Student: The binder covers a patch of a DUF3830 family protein where aromatic side chains on strands are bordered by loops and a short helix.

The target is: MKYIVLKAREIGELKARLLTDKAPETCAKFWEALPLQVSLSTWGDELYGTIPVDIGAENPREEFEIGDIAYWLQGSGFCILYGRTPASTSDKPRLISPGNPLAKIEGDVSVFKGLRGLKLTVEREEE

The starting minibinder is: GMSLLEEIEKEAEEAFEERKKLGVKDPKEYIKLFKNFLKILENIEEKNPKLAKEIKKLYRRIFKIIHKYHEEIEEENQ

Structure prediction before any mutation:
Amino acid sequence: MKYIVLKAREIGELKARLLTDKAPETCAKFWEALPLQVSLSTWGDELYGTIPVDIGAENPREEFEIGDIAYWLQGSGFCILYGRTPASTSDKPRLISPGNPLAKIEGDVSVFKGLRGLKLTVEREEE
Amino acid sequence: GMSLLEEIEKEAEEAFEERKKLGVKDPKEYIKLFKNFLKILENIEEKNPKLAKEIKKLYRRIFKIIHKYHEEIEEENQ
């Protein structure tokens, strides 16, 4: 299993598991681009930002689960989903348009609540 | 070409501003409008694959417009 580490002053360190079973090509391309620094904006209970990785559709959907990380196809976005967004039709996170599954955060995502943007470092967790 | 994408961006800005002037406060109405522009851009990309990178930049700019309006709605509801 491949893991990534999310690092920022506001959240400390969180581990996320790459969803290779759901989106192997997405995970592989993302992995090859690490480490990344990403400037994230807040949109409801979503933090999102453009990454320099161009990935095609792979098992895309708009609705996700709390704790998911998605790759937003239309914006080449890295999206951390921790609750309802303005696009949500339930308590589940929903992107503005489809994205690929990318990772699942292991840990307490409530640390993202109330943030007004975030500068994040994403690294491979070395084995 | 690029003049077509510039015209679409201007149309998007005007359409979002029109909804604001009409007092539309439901975030879902702005999402519907965004999705209509997505369909237009998908059709252009299908016919002009070489514009894919510029179309992605335009998606991001149009989404920033909707993000701004959602923030304004949130501020008015406080």

How do they meet?

Tutor: Binder helix 3 sets Phe63 and His67 against the target's Trp43 and Tyr48, while helix 2 rests Ile31 and Phe34 on target Ile96. All structures here are modelled, and every binding verdict is a prediction from them, not a measurement.

Student: With that binder as the reference, what does F34Q+F63V+H67Y do?

Tutor: It is predicted to weaken binding greatly. It alters three residues covering the target's aromatic patch and Ile96, but no reliable complex emerges to show what replaces those contacts.

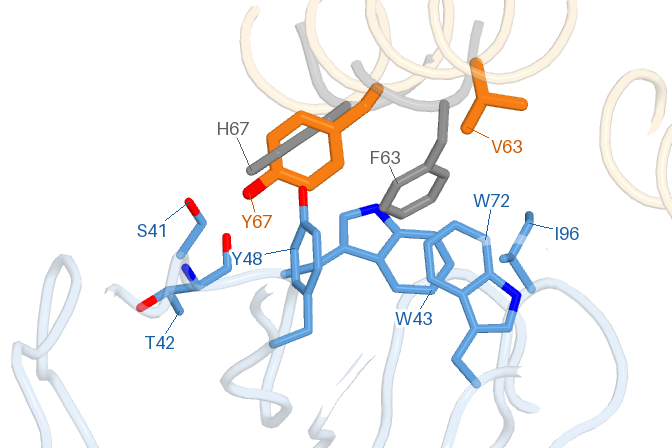
H67Y and F63V overlaid on the reference pose near target Trp43, Tyr48 and Trp72, with old side chains gray, new ones orange and target residues blue. Dashes in these pictures mark polar contacts in a single prediction; the text goes by what most predictions agree on, which may be fewer bonds.

Student: And K28G+K35H+F63Y?

Tutor: That mutant underperforms in silico. Binder Tyr63 keeps the ring's packing and adds a hydrogen bond to target Glu46. However, Gly28 loses the bond to target Ser88, and His35 trades a salt bridge with target Glu62 for a bond to Ile96's backbone.

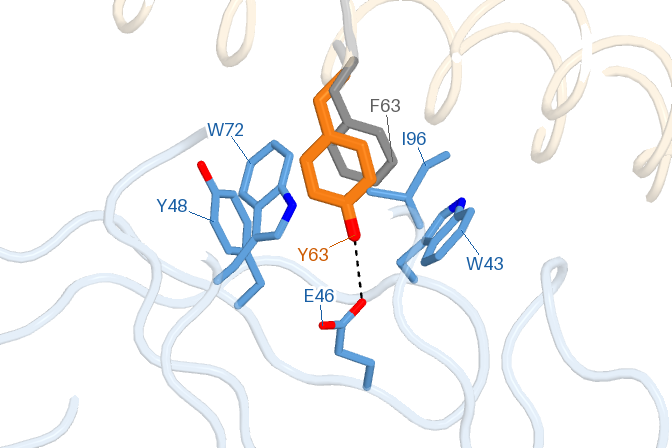
F63Y beside target Trp43, Glu46, Tyr48 and Trp72.

Student: What about Y59M+R60L+F63Q?

Tutor: It comes out far behind in the prediction, with no dependable placement. In the reference, Tyr59 and Arg60 lean on the target's short helix. Leucine cannot make arginine's side-chain hydrogen bond, and polar glutamine probably suits the aromatic patch poorly.

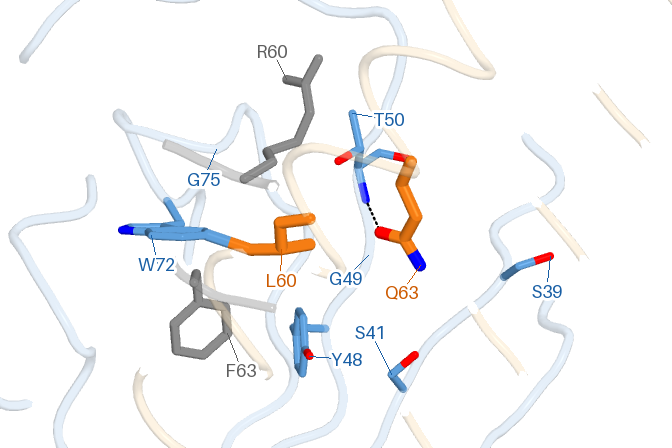
R60L and F63Q near target Tyr48, Thr50, Trp72 and Gly75.

Student: How does K28L+E42Q+F63I fare?

Tutor: It is predicted to be strongly deleterious. Binder Glu42 only grazes target Gln74, so losing Lys28's hydrogen bond or Phe63's ring seems the likelier cause, though the mutant's docking is uncertain.

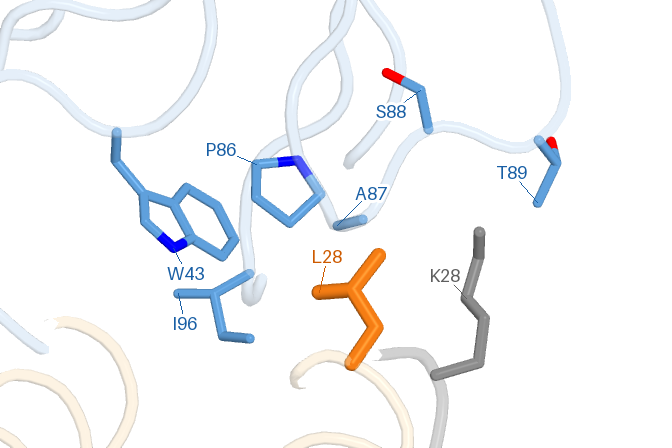
K28L overlaid on the reference pose near target Pro86, Ala87 and Ser88.

Student: And I31L+R60E+H67V?

Tutor: This underperforms badly in silico, without a trustworthy complex. Valine cannot reproduce His67's hydrogen bonds to target Thr42 and Tyr48, and Glu60 reverses the binder's charge beside target Gly75.

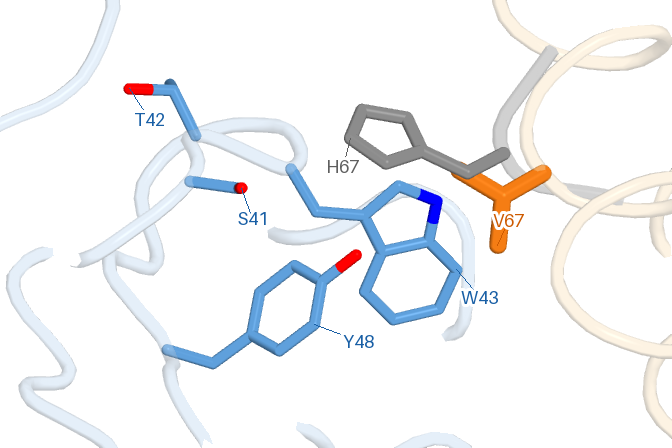
H67V overlaid on the reference pose near target Thr42, Trp43 and Tyr48.

Student: What happens with K35R+K56E+R60H?

Tutor: Binding is predicted to weaken sharply, and the new contacts are unresolved. The reference's Lys56 pairs with target Asp54, so glutamate may bring repulsion, while histidine may lack Arg60's reach.

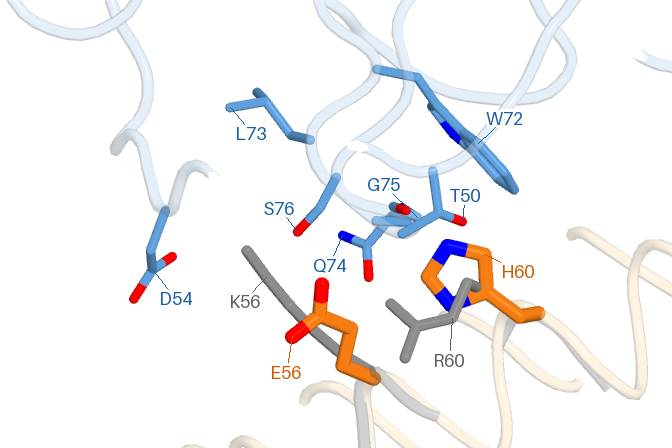
K56E and R60H overlaid on the reference pose near target Asp54, Gly75 and Ser76.

Student: And L4I+E45L+H70T?

Tutor: It comes out ahead in the prediction and becomes the reference. Binder Thr70 keeps histidine's hydrogen bond to target Trp43 and contact with Pro86, but no longer packs against the tryptophan. Positions 4 and 45 make no lasting target contact, so the contacts leave the gain unexplained.

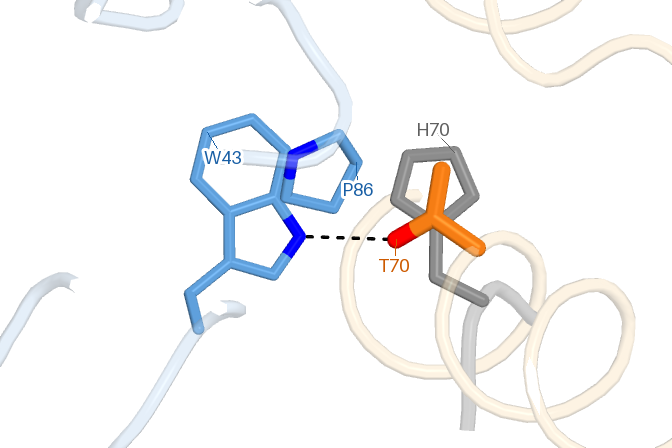
H70T beside target Trp43 and Pro86.

Student: What about F34Y+F63V+H67M?

Tutor: It is predicted to strengthen binding greatly, and all three changes join the reference. Met67 gives up histidine's hydrogen bonds but spans target Trp43, Tyr48, Trp72 and Ile96, and its backbone bonds to Trp43. The smaller Val63 retains only target Trp72 and Ile96, perhaps leaving room for flexible methionine. Tyr34's hydroxyl bonds to target Gln74, and Arg60 gains a bond to that residue's backbone, although Lys56 loses its salt bridge. Val63 also appears in the unfavorable mutant with Gln34 and Tyr67, so its neighbors probably matter.

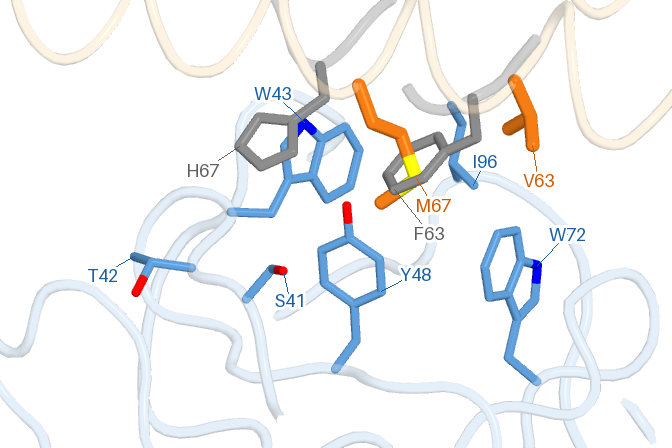
H67M and F63V against target Trp43, Tyr48, Trp72 and Ile96.

Student: How does R60K+V63L+E75A compare?

Tutor: It falls far behind in the prediction. Leu63 touches the same residues as valine, but Lys60 loses arginine's bonds to target Gln74 and Ser76, and Ala75 loses a salt bridge with target Arg116. Positive charge alone seems insufficient at position 60.

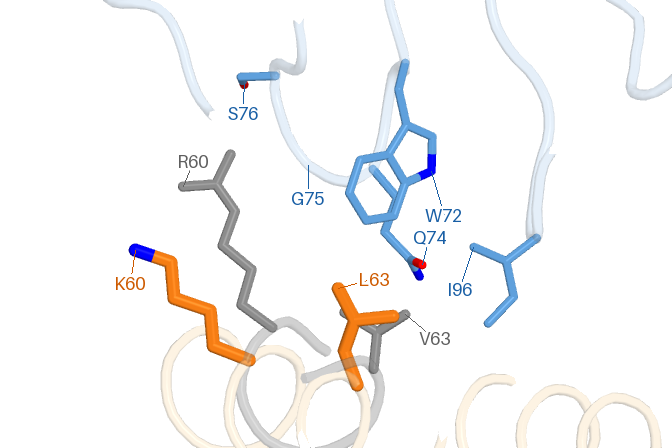
V63L and R60K near target Trp72, Gln74, Ser76 and Ile96.

Student: And E17K+I65L+M67H?

Tutor: These changes are predicted to be highly deleterious. His67 bonds to target Tyr48 but lacks methionine's contact with Ile96, and the hydrogen bonds from binder Tyr34 and Arg60 disappear. Positions 17 and 65 stay off the target, making M67H the main suspect.

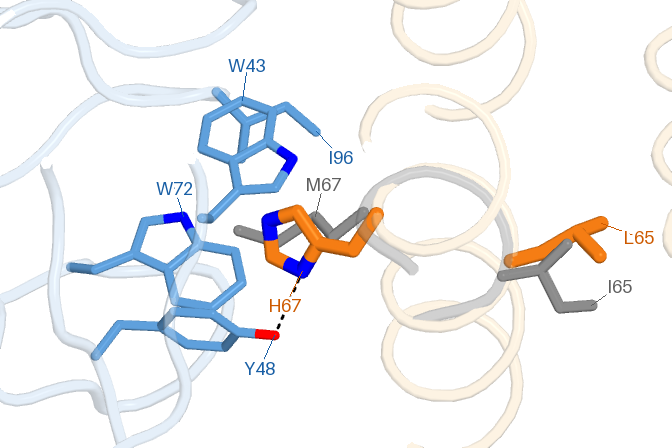
M67H and I65L with target Trp43, Tyr48, Trp72 and Ile96.

Student: What does Y34F+I66L+M67H do?

Tutor: It underperforms by a wide margin in silico. Leu66 settles against target Ile96, but His67 reaches neither that residue nor Trp72, and Phe34 has no hydroxyl for target Gln74. Packing from position 66 apparently cannot compensate.

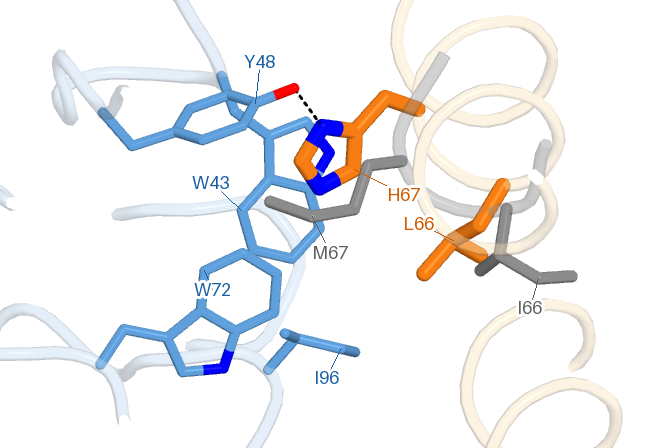
M67H and I66L near target Trp43, Tyr48, Trp72 and Ile96.

Student: And A52H+V63F+I65L?

Tutor: That is predicted to weaken binding. Phe63 adds contacts with target Trp43 and Tyr48, and His52 bonds to target Asp54, yet binder Tyr34 and Arg60 lose their hydrogen bonds. A bulky ring beside Met67 may shift how the binder sits.

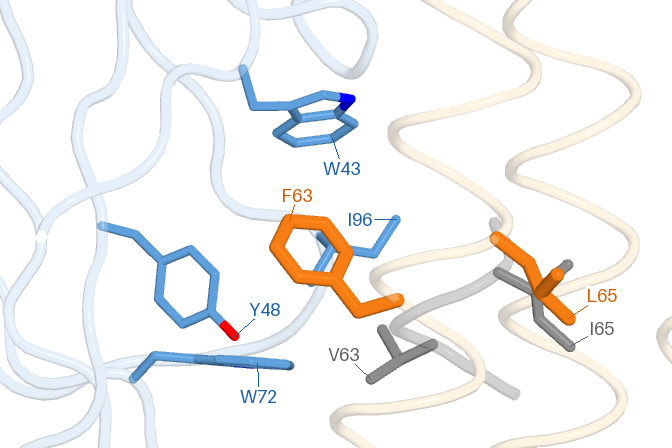
V63F and I65L with target Trp43, Tyr48, Trp72 and Ile96.

Student: What about I31T+K35M+R60I?

Tutor: The prediction puts it far behind, with no convincing bound arrangement. Threonine offers less nonpolar surface to target Trp43, Pro86, Ala87 and Ile96. Met35 cannot form a salt bridge with target Glu62, and Ile60 has no side-chain hydrogen bond donors. Any of these could contribute.

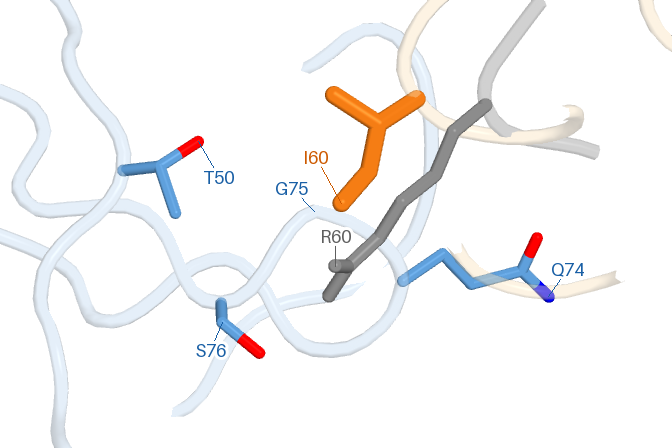
R60I near target Thr50, Gln74, Gly75 and Ser76.

Student: How does Y34F+L45E+V63F fare?

Tutor: It underperforms in silico. Phe63 packs more widely and Lys56 regains target Asp54, but positions 34 and 60 lose their bonds to target Gln74, and Arg60 also releases target Ser76. This again suggests that those polar links outweigh extra aromatic contact.

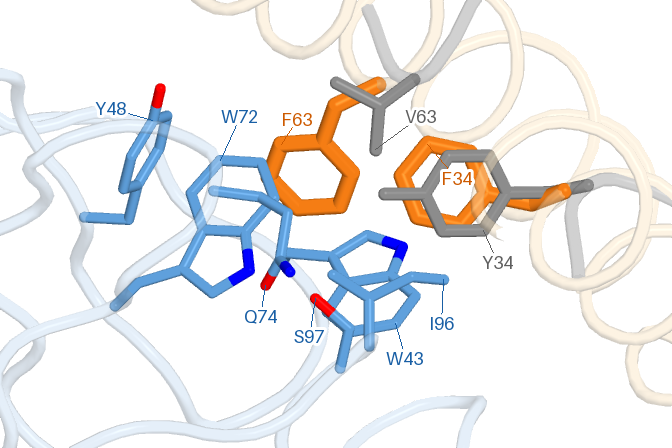
V63F and Y34F near target Trp43, Trp72, Gln74 and Ile96.

Student: And K28Y+I31V+M67I?

Tutor: Predicted binding weakens greatly. Tyr28 replaces a like-charge encounter with target Arg84 by a hydrogen bond and packing. But Val31 loses target Trp43, Ile67 keeps only target Trp72, and Tyr34's hydrogen bond goes. Shorter, branched isoleucine seems unable to cover the patch as methionine does.

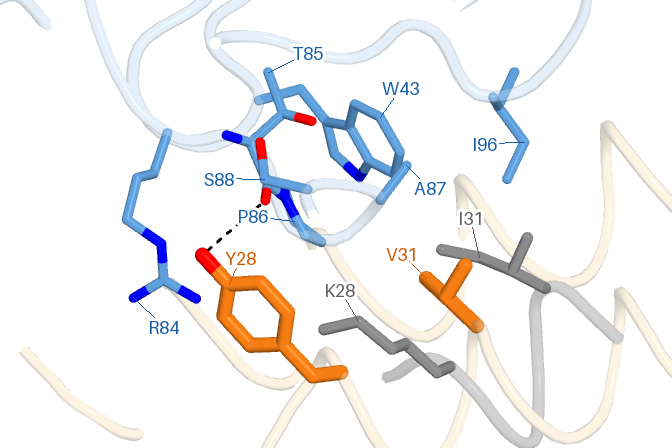
K28Y and I31V near target Trp43, Arg84, Pro86 and Ile96.

Student: What happens with V63F+M67H+E75K?

Tutor: It is predicted to be severely deleterious. Phe63 and His67 recover most of their starting contacts, but position 67 loses target Trp72 and Ile96, and Tyr34 loses target Gln74. Lys75 also forfeits the salt bridge with target Arg116, whose charge it now shares.

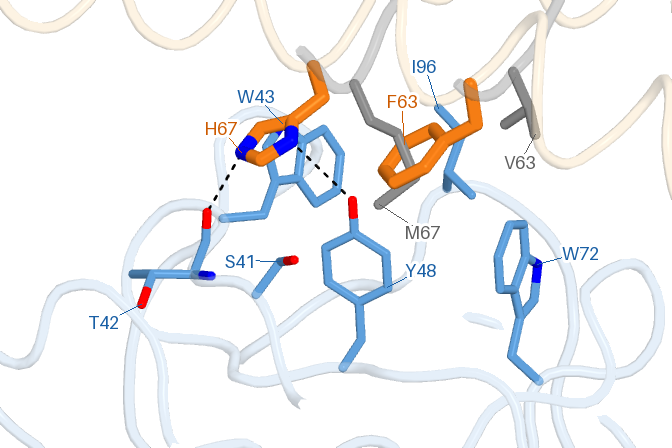
M67H and V63F near target Thr42, Trp43, Tyr48 and Trp72.

Student: Which design is best overall?

Tutor: The one carrying L4I+E45L+H70T and F34Y+F63V+H67M, which comes out far ahead of the start in the prediction, with a confidently modelled interface.

Its sequence is: GMSILEEIEKEAEEAFEERKKLGVKDPKEYIKLYKNFLKILENILEKNPKLAKEIKKLYRRIVKIIMKYTEEIEEENQ

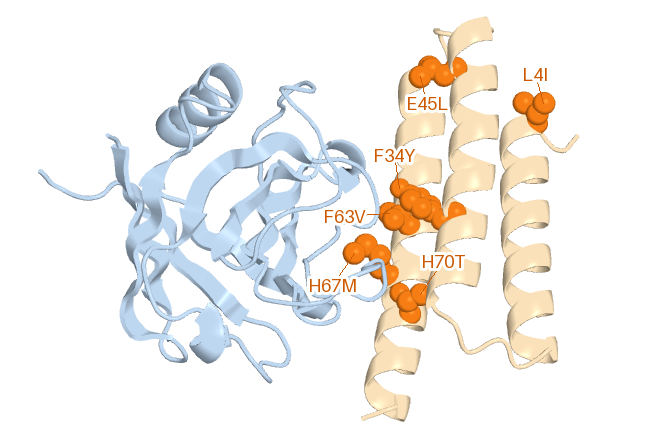
The whole final complex, with the target pale blue, the binder pale orange and side chains that differ from the start as orange spheres.

Student: So what does this target want from a binder?

Tutor: Every mutant combines changes, so individual roles are inferences. The predictions favor a long, flexible, nonpolar Met67 across target Trp43, Tyr48, Trp72 and Ile96, with a small Val63 beside it and Ile31 reaching the target's Pro86 loop. Around that core, they favor Tyr34 and Arg60 donating hydrogen bonds around target Gln74, and Thr70 bonding to target Trp43. At the edges they favor complementary charges: Lys35 for target Glu62 and Glu75 for target Arg116.

They disfavor exchanging Met67 for histidine or isoleucine, crowding it with Phe63, removing Tyr34's hydroxyl, or replacing Arg60, even with lysine.